# Side-chain replacements in a nanobody designed against a bacterial SagB-type dehydrogenase domain-containing protein

Target sequence: MYPLQLYLVVGTVQDLTPGVYGYHPDRHHLVLIQRSDRRNLLASAAFGQDWLANAAAIVVFAADYNRTTRKYGESGKRYVHMKAGHAGQNLFLQAGALDLITVIVGDFDDEEIANVLGLPVQEQSLILMPIGRKQ

Starting nanobody (VHH) sequence: QVQLVESGGGLVQAGGSLRLSCAASGFTFNIPYSRWYRQAPGKEREWVAAITKDGGSTYYADSVKGRFTISRDNAKNTVYLQMNSLKPEDTAVYYCNVVKKLGPGDWEKYWGQGTQVTVSA

In silico complex, binder last:
Amino acid sequence: MYPLQLYLVVGTVQDLTPGVYGYHPDRHHLVLIQRSDRRNLLASAAFGQDWLANAAAIVVFAADYNRTTRKYGESGKRYVHMKAGHAGQNLFLQAGALDLITVIVGDFDDEEIANVLGLPVQEQSLILMPIGRKQ
Amino acid sequence: QVQLVESGGGLVQAGGSLRLSCAASGFTFNIPYSRWYRQAPGKEREWVAAITKDGGSTYYADSVKGRFTISRDNAKNTVYLQMNSLKPEDTAVYYCNVVKKLGPGDWEKYWGQGTQVTVSA
Repeated sequence: MYPLQLYLVVGTVQDLTPGVYGYHPDRHHLVLIQRSDRRNLLASAAFGQDWLANAAAIVVFAADYNRTTRKYGESGKRYVHMKAGHAGQNLFLQAGALDLITVIVGDFDDEEIANVLGLPVQEQSLILMPIGRKQ
Repeated sequence: QVQLVESGGGLVQAGGSLRLSCAASGFTFNIPYSRWYRQAPGKEREWVAAITKDGGSTYYADSVKGRFTISRDNAKNTVYLQMNSLKPEDTAVYYCNVVKKLGPGDWEKYWGQGTQVTVSA
């Protein structure tokens, strides 16, 4: 059971209405969770990270620690954090392969991020990755 | 000890203006990253505006963009929210929020007690 949940905060992406989407890997589709462009809210929650307000979209990796700690006990948190790092690095490499840029943002107000995304109470955001074009 | 005191709220007619102040004490240098929130009766608290420590970037909620301006005066350790073209839907208690960064991933946030803004039709 994979501990990470992926969200997409959309600003300016062709054929996608601005909003917050949850990614469902079993069906490879996005489900709209929150309407409107929430990039300014994310930038505020991340203490003024301008990249978040100006990126085309932001990929968010969240976790439900209970799924992992139920299986691995107290070591589950370390496992979740390693998985988040692995996922972030994979996205970074994939963005580069597509001639896009991204960065890892790990410093933010957890409570405000949860509010912006409409996260279930059991989920916590781990990293944000704004996606944009090189220039 | 960090303390935040909001002031400048009051009753104003629609179309009017108010300037809110958030005076901070207990910081060694300039006020850190600062935000304004508001909460109307029966609604959840919502973010309004934010300003970076150096004042280089400001951010606004769509509902107030173009009408509200956040600014800071480092000499007075004070953050301001200039509210123009006020509407009845701006009626709320306005809260100042400040984030003190202690290191990577290590931060504390502080809240004031709020100041009431009432906009009559």

The site on the target combines helical residues (Asn40, Leu41, Ala43, Ser44, Asp50, Glu112) with loops carrying Phe47, Gly48 and the acidic Asp107 and Asp109. Numbering is sequential along each chain and follows no antibody scheme.

In the starting binder, Tyr33 of CDR1 and Val99, Lys101 and Trp107 of CDR3 surround target Phe47. Binder Ser57 and Tyr59 of CDR2 hydrogen-bond to target Asp50, while framework Trp47 rests on the helix bearing target Ser44. Binder Arg35, Tyr37, Arg45 and Lys109 meet the acidic stretch from target Asp109 to Glu112.

All structures and outcomes here come from computation, not experiment. Each design is built on and compared with the baseline, the best design up to that point.

## 1. Ser57 to Asn, Lys101 to Arg, Trp107 to His

Judged against the starting nanobody, this design has a firmer predicted hold on the target. Asn57 rests against target Asp50 without serine's hydrogen bond, and Arg101 preserves lysine's packing on target Phe47 and salt bridge to Asp107. The smaller His107 keeps target Phe47 but gives up Phe108 and Asp109. Binder Tyr60 gains a backbone hydrogen bond to target Asn40. These mixed changes do not single out a cause, and all three replacements enter the baseline.

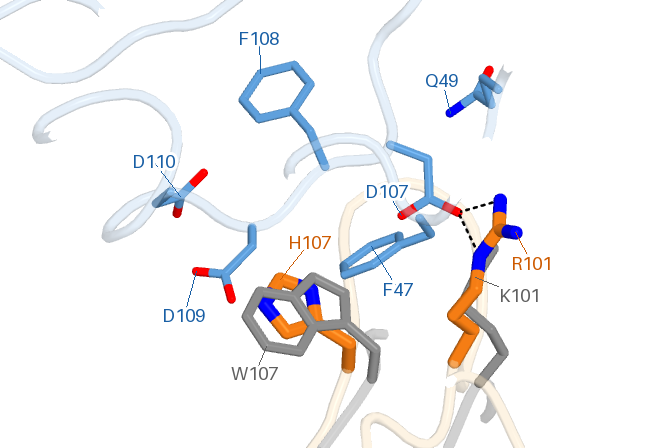
Trp107 to His and Lys101 to Arg near target Phe47, Asp107 and Phe108, with old side chains gray, new ones orange and target residues blue. In every panel, a dashed line is a polar contact in that particular model; the text goes by what most predictions agree on, which may be fewer bonds.

## 2. Tyr33 to Asp, Arg35 to Leu, Arg101 to Asp

These replacements appear to compromise predicted binding severely. No reliable pose emerges, so the new contacts are unknown. In the baseline, Tyr33 hydrogen-bonds to target Ser44, and the arginines pair with target Asp109 and Asp107. Removing two positive charges and adding two negative ones probably suits this acidic surface poorly.

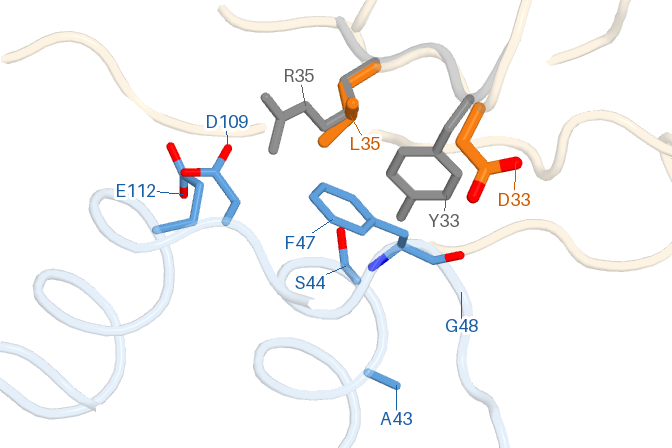
Tyr33 to Asp and Arg35 to Leu, laid onto the baseline pose near target Ser44, Phe47 and Asp109.

## 3. Lys109 to Tyr

This replacement improves predicted affinity. Lysine in this CDR3 position forms salt bridges with target Asp109 and Glu111, whereas tyrosine only packs against Asp109. Binder His107 also gains packing and a hydrogen bond with target Asp107. A rigid ring may seat the loop better than a flexible lysine, whose charge is costly to strip of water. Tyr109 is carried forward.

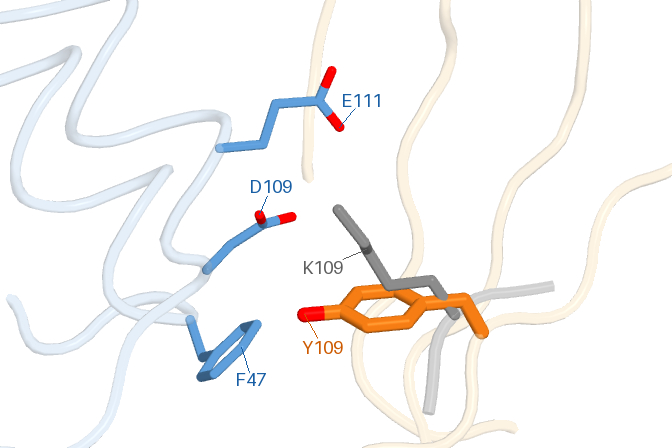
Lys109 to Tyr beside target Phe47, Asp109 and Glu111.

## 4. Ile31 to Asn, Lys53 to Tyr

Between this design and the baseline, the advantage in predicted binding goes to the new design. Neither position, in CDR1 and CDR2 respectively, touches the target consistently before or after. Binder Pro104 now lies against target Gly106 and Asp107, while Asp107 loses its hydrogen bond to the binder's Gly105 backbone and its packing with His107. The benefit is presumably indirect, and the contacts leave its origin unclear. Both replacements join the baseline.

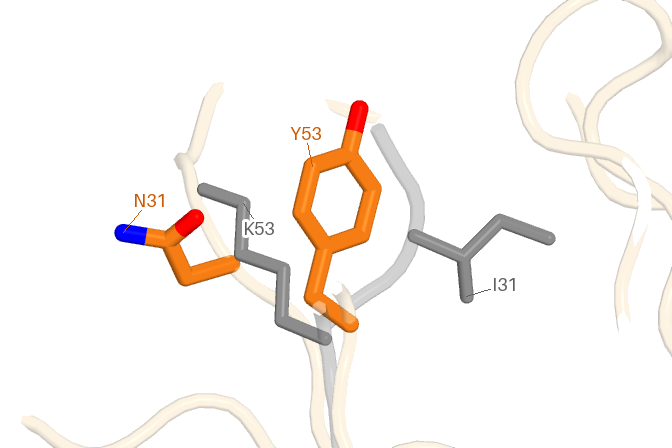
Ile31 to Asn and Lys53 to Tyr, with the old binder laid onto the new pose and no target residue close enough to draw.

## 5. Tyr33 to Phe, Leu102 to Ile, His107 to Trp

One would expect this design to bind much more weakly than the baseline. It cannot be placed reliably on the target. Phenylalanine lacks the hydroxyl that lets Tyr33 hydrogen-bond to target Ser44, and tryptophan may not reproduce the bond from His107 to target Asp107. Leu102 has no stable contact to lose. The three effects cannot be separated.

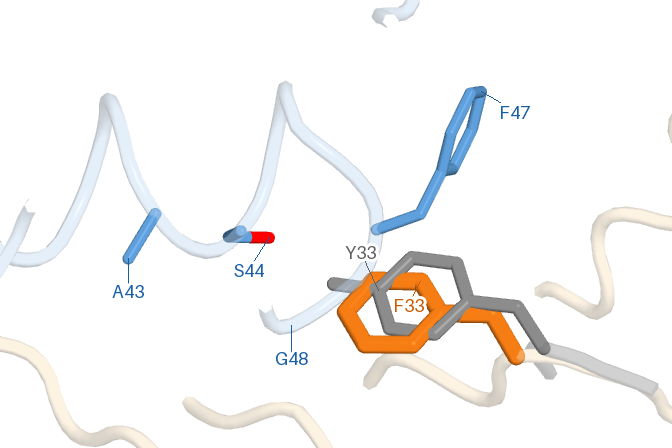
Tyr33 to Phe near target Ser44, Phe47 and Gly48.

## 6. Tyr33 to Leu, Tyr59 to Arg, Arg101 to Phe

This design is predicted to bind far less avidly than the baseline. Its pose is uncertain. The replaced side chains make polar links to target Ser44, Asp50 and Asp107, respectively, and pack around target Phe47 and Gly48. Disturbing all three anchors together plausibly explains the loss.

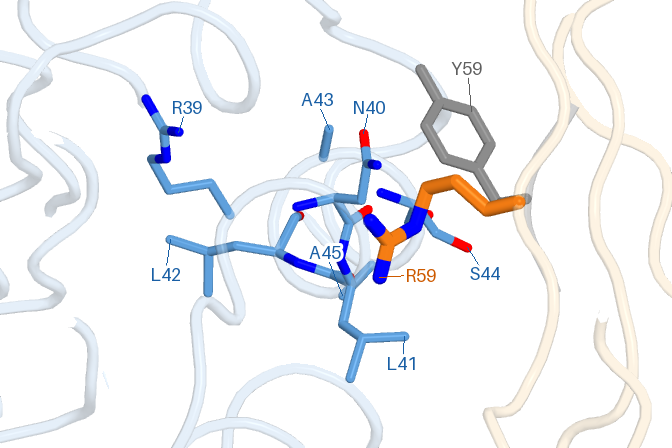
Tyr59 to Arg, laid onto the baseline pose near target Asn40, Ala43 and Ser44.

## 7. Tyr33 to His, His107 to Trp, Tyr109 to Lys

Relative to the baseline, the modelled hold is much looser. No dependable arrangement of the complex is found. Histidine is shorter than Tyr33 and may not reach target Ser44. The other replacements remove the histidine bonded to target Asp107 and undo the favorable change of design 3.

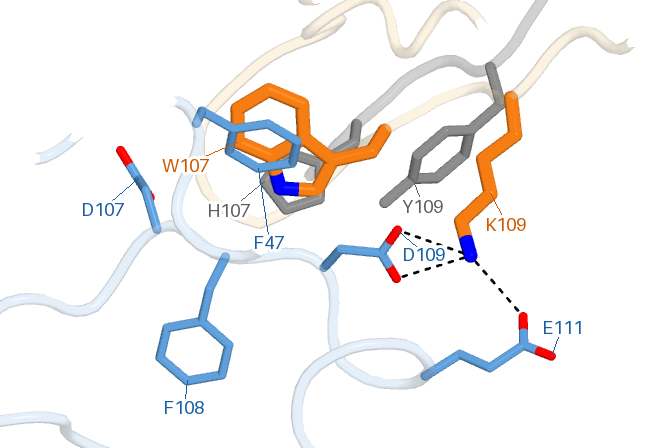
His107 to Trp and Tyr109 to Lys near target Phe47, Asp107 and Asp109.

## 8. Asn57 to Ser, Arg101 to Lys, Tyr109 to Lys

In the prediction, restoring these starting residues appears to impair binding greatly. Ser57 only grazes target Asp50, Lys101 keeps arginine's contacts, and Lys109 regains salt bridges to target Asp109 and Glu111. However, binder Pro104 comes away from target Gly106 and Asp107, suggesting that the seating of CDR3 matters more than added charge pairs.

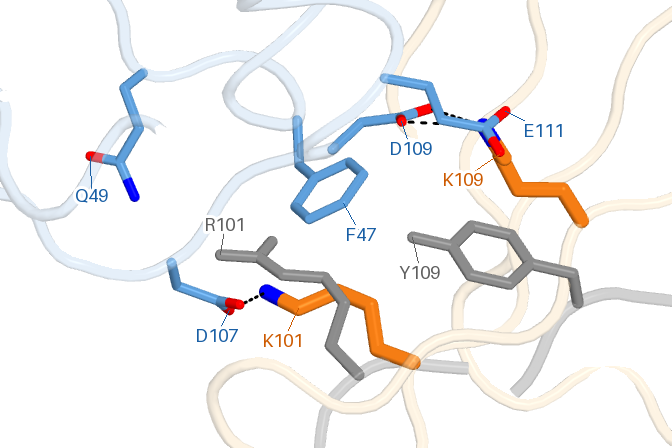
Arg101 to Lys and Tyr109 to Lys near target Phe47, Asp107, Asp109 and Glu111.

## 9. Ala50 to His, Pro104 to Asp, Tyr109 to Asn

This combination sharply weakens predicted affinity. It yields no trustworthy pose. Ala50 in CDR2 just brushes target Ser44, so histidine may crowd that helix. Asp104 would put a negative charge where proline meets target Asp107, and Asn109 removes the ring lying on target Asp109. Any of these could contribute.

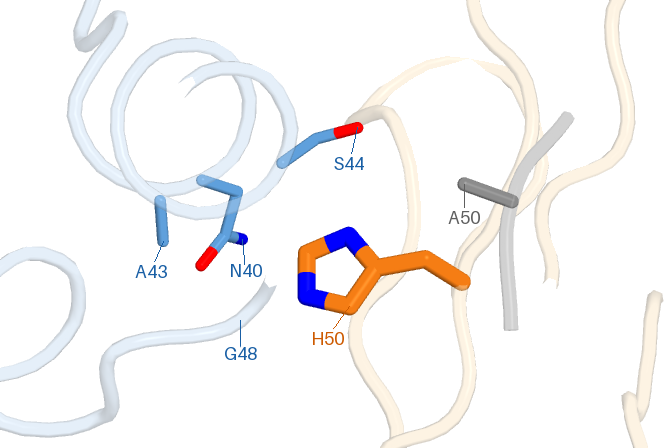
Ala50 to His near target Asn40, Ala43 and Ser44.

## 10. Arg101 to Ile

In computed binding, the baseline has the advantage over this design. Isoleucine still packs against target Phe47 but cannot form the salt bridge to Asp107. Binder Gly105 and His107 gain contacts with that aspartate, while Pro104 loses target Gly106. The positive charge at binder position 101 therefore seems to add something that packing alone does not.

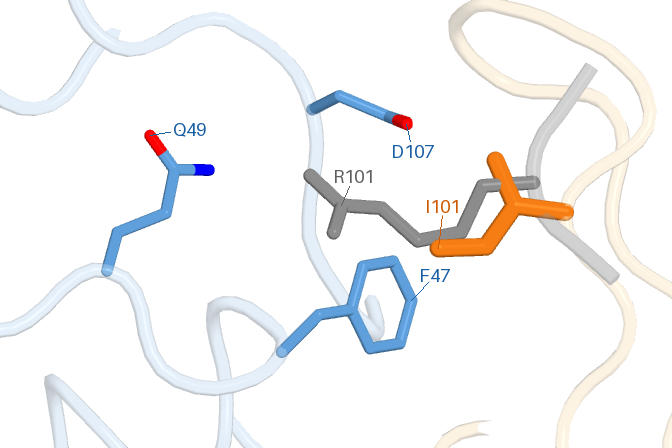
Arg101 to Ile beside target Phe47, Gln49 and Asp107.

## 11. Tyr33 to Asn, Asn57 to His, His107 to Lys

Much weaker binding than the baseline's is expected of this design. Its placement on the target is unresolved. Both Tyr33 and His107 set a ring against target Phe47 while making hydrogen bonds nearby, a double role that asparagine and lysine may fill poorly. The effect of His57 near target Asp50 is unknown.

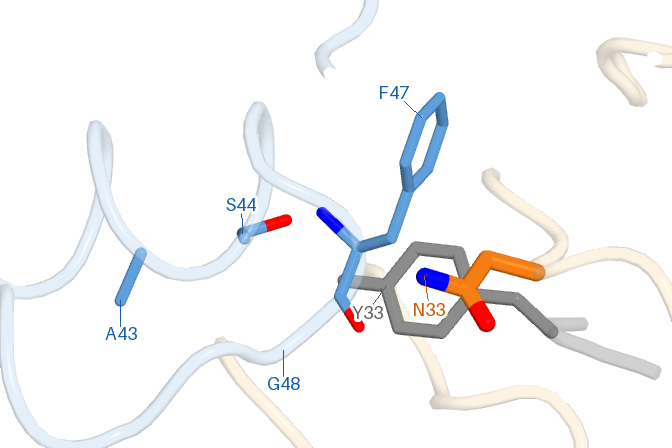
Tyr33 to Asn near target Ser44, Phe47 and Gly48.

## 12. Tyr59 to Phe, Pro104 to Ala

By prediction, this design is likely to bind less avidly than the baseline. Phe59 retains packing on target Ala43, Ser44 and Gly48 and adds Asn40, but loses the hydrogen bond to Asp50. Ala104 does not sustain proline's contacts with target Gly106 and Asp107. The missing hydroxyl, the missing proline ring or both may be responsible.

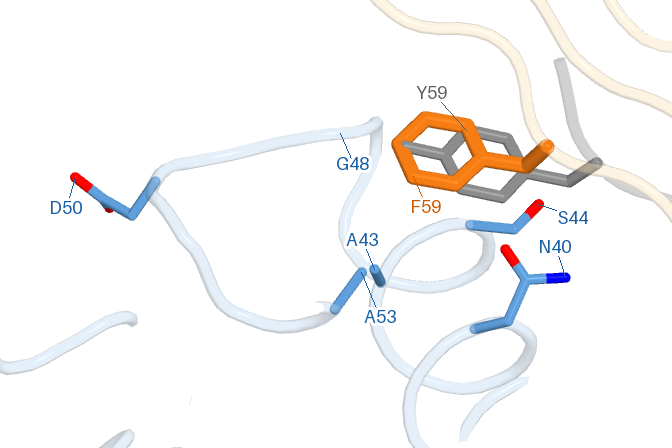
Tyr59 to Phe among target Asn40, Ala43, Ser44, Gly48 and Asp50.

## 13. Asn57 to Arg, Gly105 to Asn

Judged against the baseline, the predicted hold is looser. Arg57 adds a salt bridge to target Asp50, and Asn105, like glycine, only skims the target. Binder Pro104, however, loses contact with target Asp107. Replacing the flexible glycine may strain CDR3, although a cost from the arginine cannot be excluded.

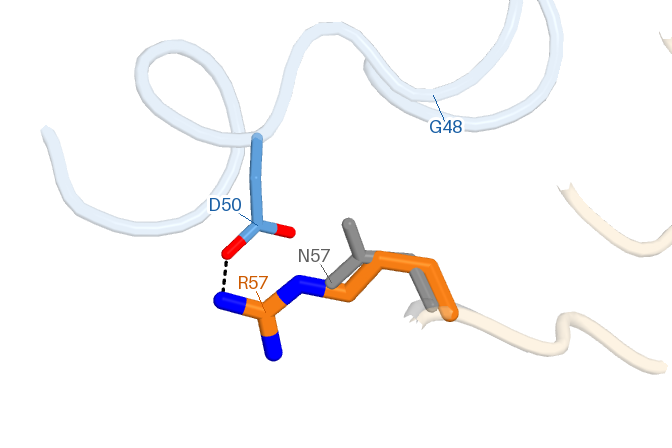
Asn57 to Arg near target Gly48 and Asp50.

## 14. Val99 to Leu, Tyr109 to Leu

The two leucines appear to compromise modelled binding heavily. No convincing pose results. Val99 already touches target Phe47, so a longer side chain may not fit, and Leu109 lacks the flat face that tyrosine offers target Asp109. Neither explanation is tested alone.

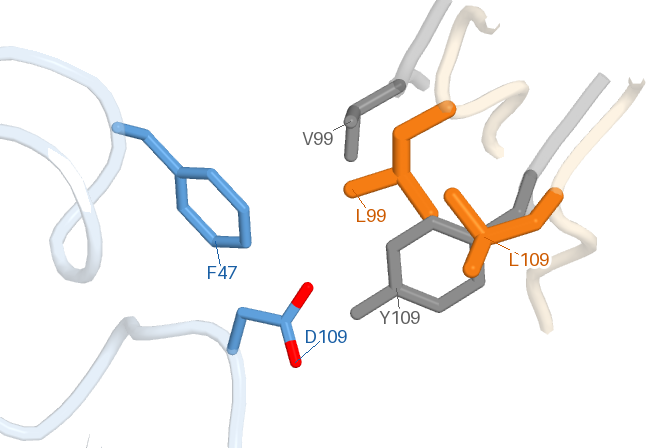
Val99 to Leu and Tyr109 to Leu, laid onto the baseline pose near target Phe47 and Asp109.

## 15. Tyr33 to Ile

This single replacement greatly weakens predicted affinity. Isoleucine touches target Ser44 and Phe47 but loses Gly48 and the hydrogen bonds to the Ser44 backbone and side chain. Among other shifts, binder Pro104 leaves target Gly106 and Asp107. Hydrophobic contact alone seems a poor substitute for tyrosine's reach and hydroxyl, consistent with every earlier design that replaces it.

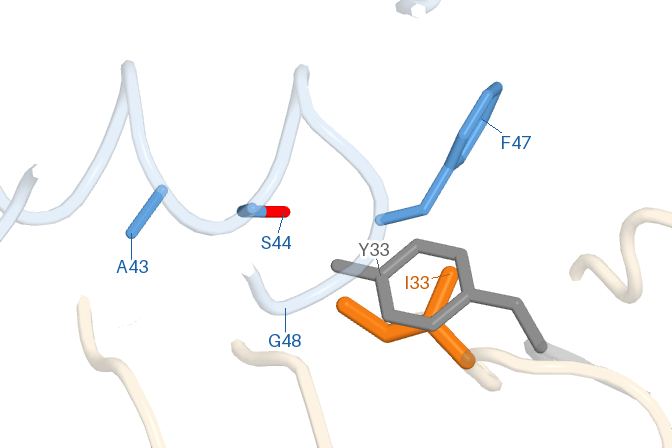
Tyr33 to Ile beside target Ala43, Ser44, Phe47 and Gly48.

## 16. Asn57 to Ser, His107 to Trp, Tyr109 to Lys

The comparison of predicted binding favors the baseline by a wide margin. Ser57 recovers its hydrogen bond to target Asp50, Trp107 its bond to the target Phe108 backbone, and Lys109 its salt bridges. Lost are the His107 bond to target Asp107 and the packing of binder Pro104. As in design 8, the restored contacts may come at the expense of how CDR3 sits.

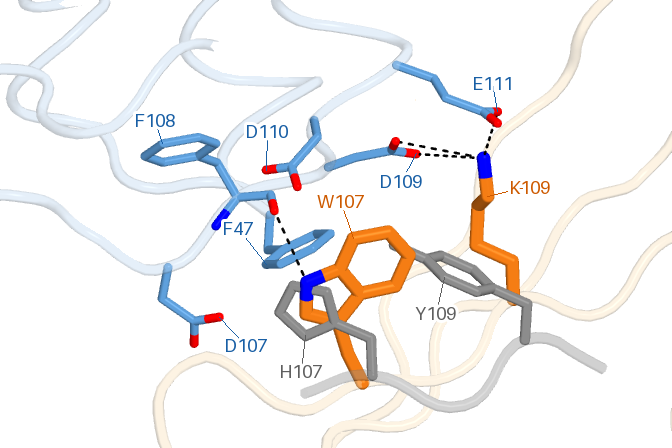
His107 to Trp and Tyr109 to Lys near target Phe47, Asp107, Phe108, Asp109 and Glu111.

## 17. Tyr59 to Trp, Gly105 to Tyr, Tyr109 to Lys

One would expect far weaker binding than with the baseline. Trp59 keeps only target Gly48, losing Ala43, Ser44 and the bond to Asp50, perhaps because it is too bulky. Tyr105 reaches target Gly106 and Lys109 re-forms its salt bridges, but binder Asn57 and Pro104 lose their packing. Both CDR2 and CDR3 thus seem disturbed.

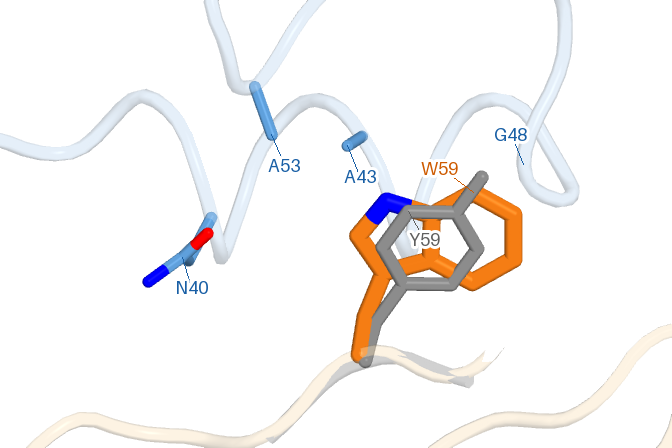
Tyr59 to Trp near target Asn40, Ala43, Gly48 and Ala53, with the old binder laid onto the new pose.

## 18. Tyr109 to Phe

This design is predicted to bind about as well as the baseline. Phenylalanine lies against target Asp109 as tyrosine does, suggesting that the ring matters here and the hydroxyl is dispensable. The baseline keeps Tyr109.

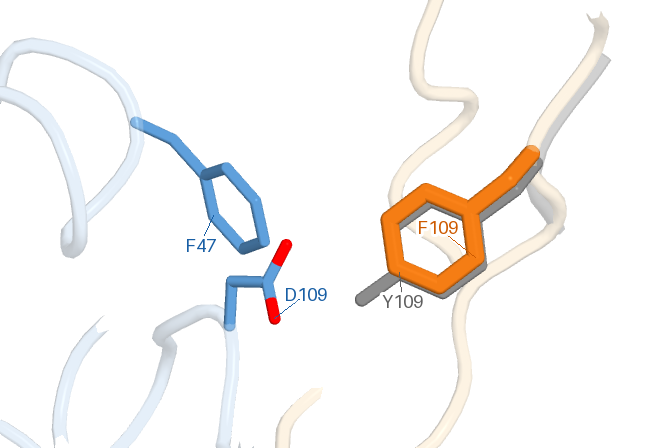
Tyr109 to Phe beside target Phe47 and Asp109.

## The best design and what the target favors

Design 4 is the best overall, with this sequence: QVQLVESGGGLVQAGGSLRLSCAASGFTFNNPYSRWYRQAPGKEREWVAAITYDGGNTYYADSVKGRFTISRDNAKNTVYLQMNSLKPEDTAVYYCNVVKRLGPGDHEYYWGQGTQVTVSA

It carries Ile31 to Asn, Lys53 to Tyr, Ser57 to Asn, Lys101 to Arg, Trp107 to His and Lys109 to Tyr. Its predicted binding is far better than the starting nanobody's, and its interface is modelled with confidence.

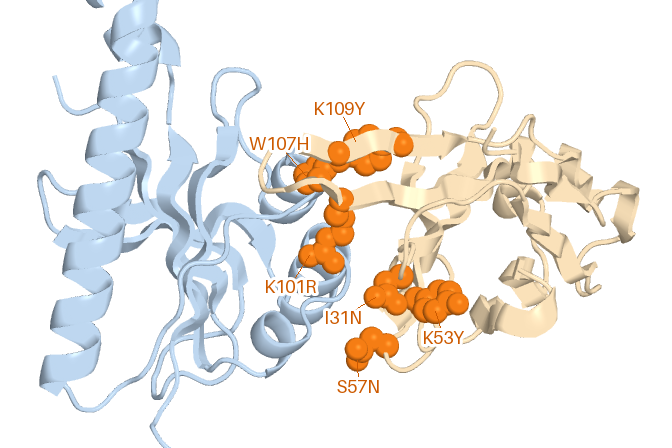
The whole final complex, with the target pale blue, the binder pale orange and side chains that differ from the start as orange spheres.

The predictions favor a binder that surrounds target Phe47 with side chains that also make polar links nearby. The clearest cases are tyrosine at binder position 33, bonded to target Ser44, and a positive residue at 101, paired with target Asp107. Binder Val99 and His107 complete this cluster, although neither is varied alone. At binder position 109, an aromatic ring is preferred to lysine despite the acidic surroundings.

Evidence from combined replacements also supports keeping binder Tyr59 and Asn57 against target Asp50, and Pro104, followed by glycine, against target Gly106 and Asp107. Binder Arg35 and Tyr37 retain their links to target Asp109 and Glu112, and Trp47 covers target Leu41 and Ser44. Binder Asn31 and Tyr53 are favored as a pair without steady contact.

The predictions argue against replacing Tyr33 or removing the charge at 101 and, more tentatively, against acidic residues facing the target's aspartates or extra bulk at binder positions 50, 59, 99 and 105. They do not reward added salt bridges when the packing of CDR3 is lost in exchange.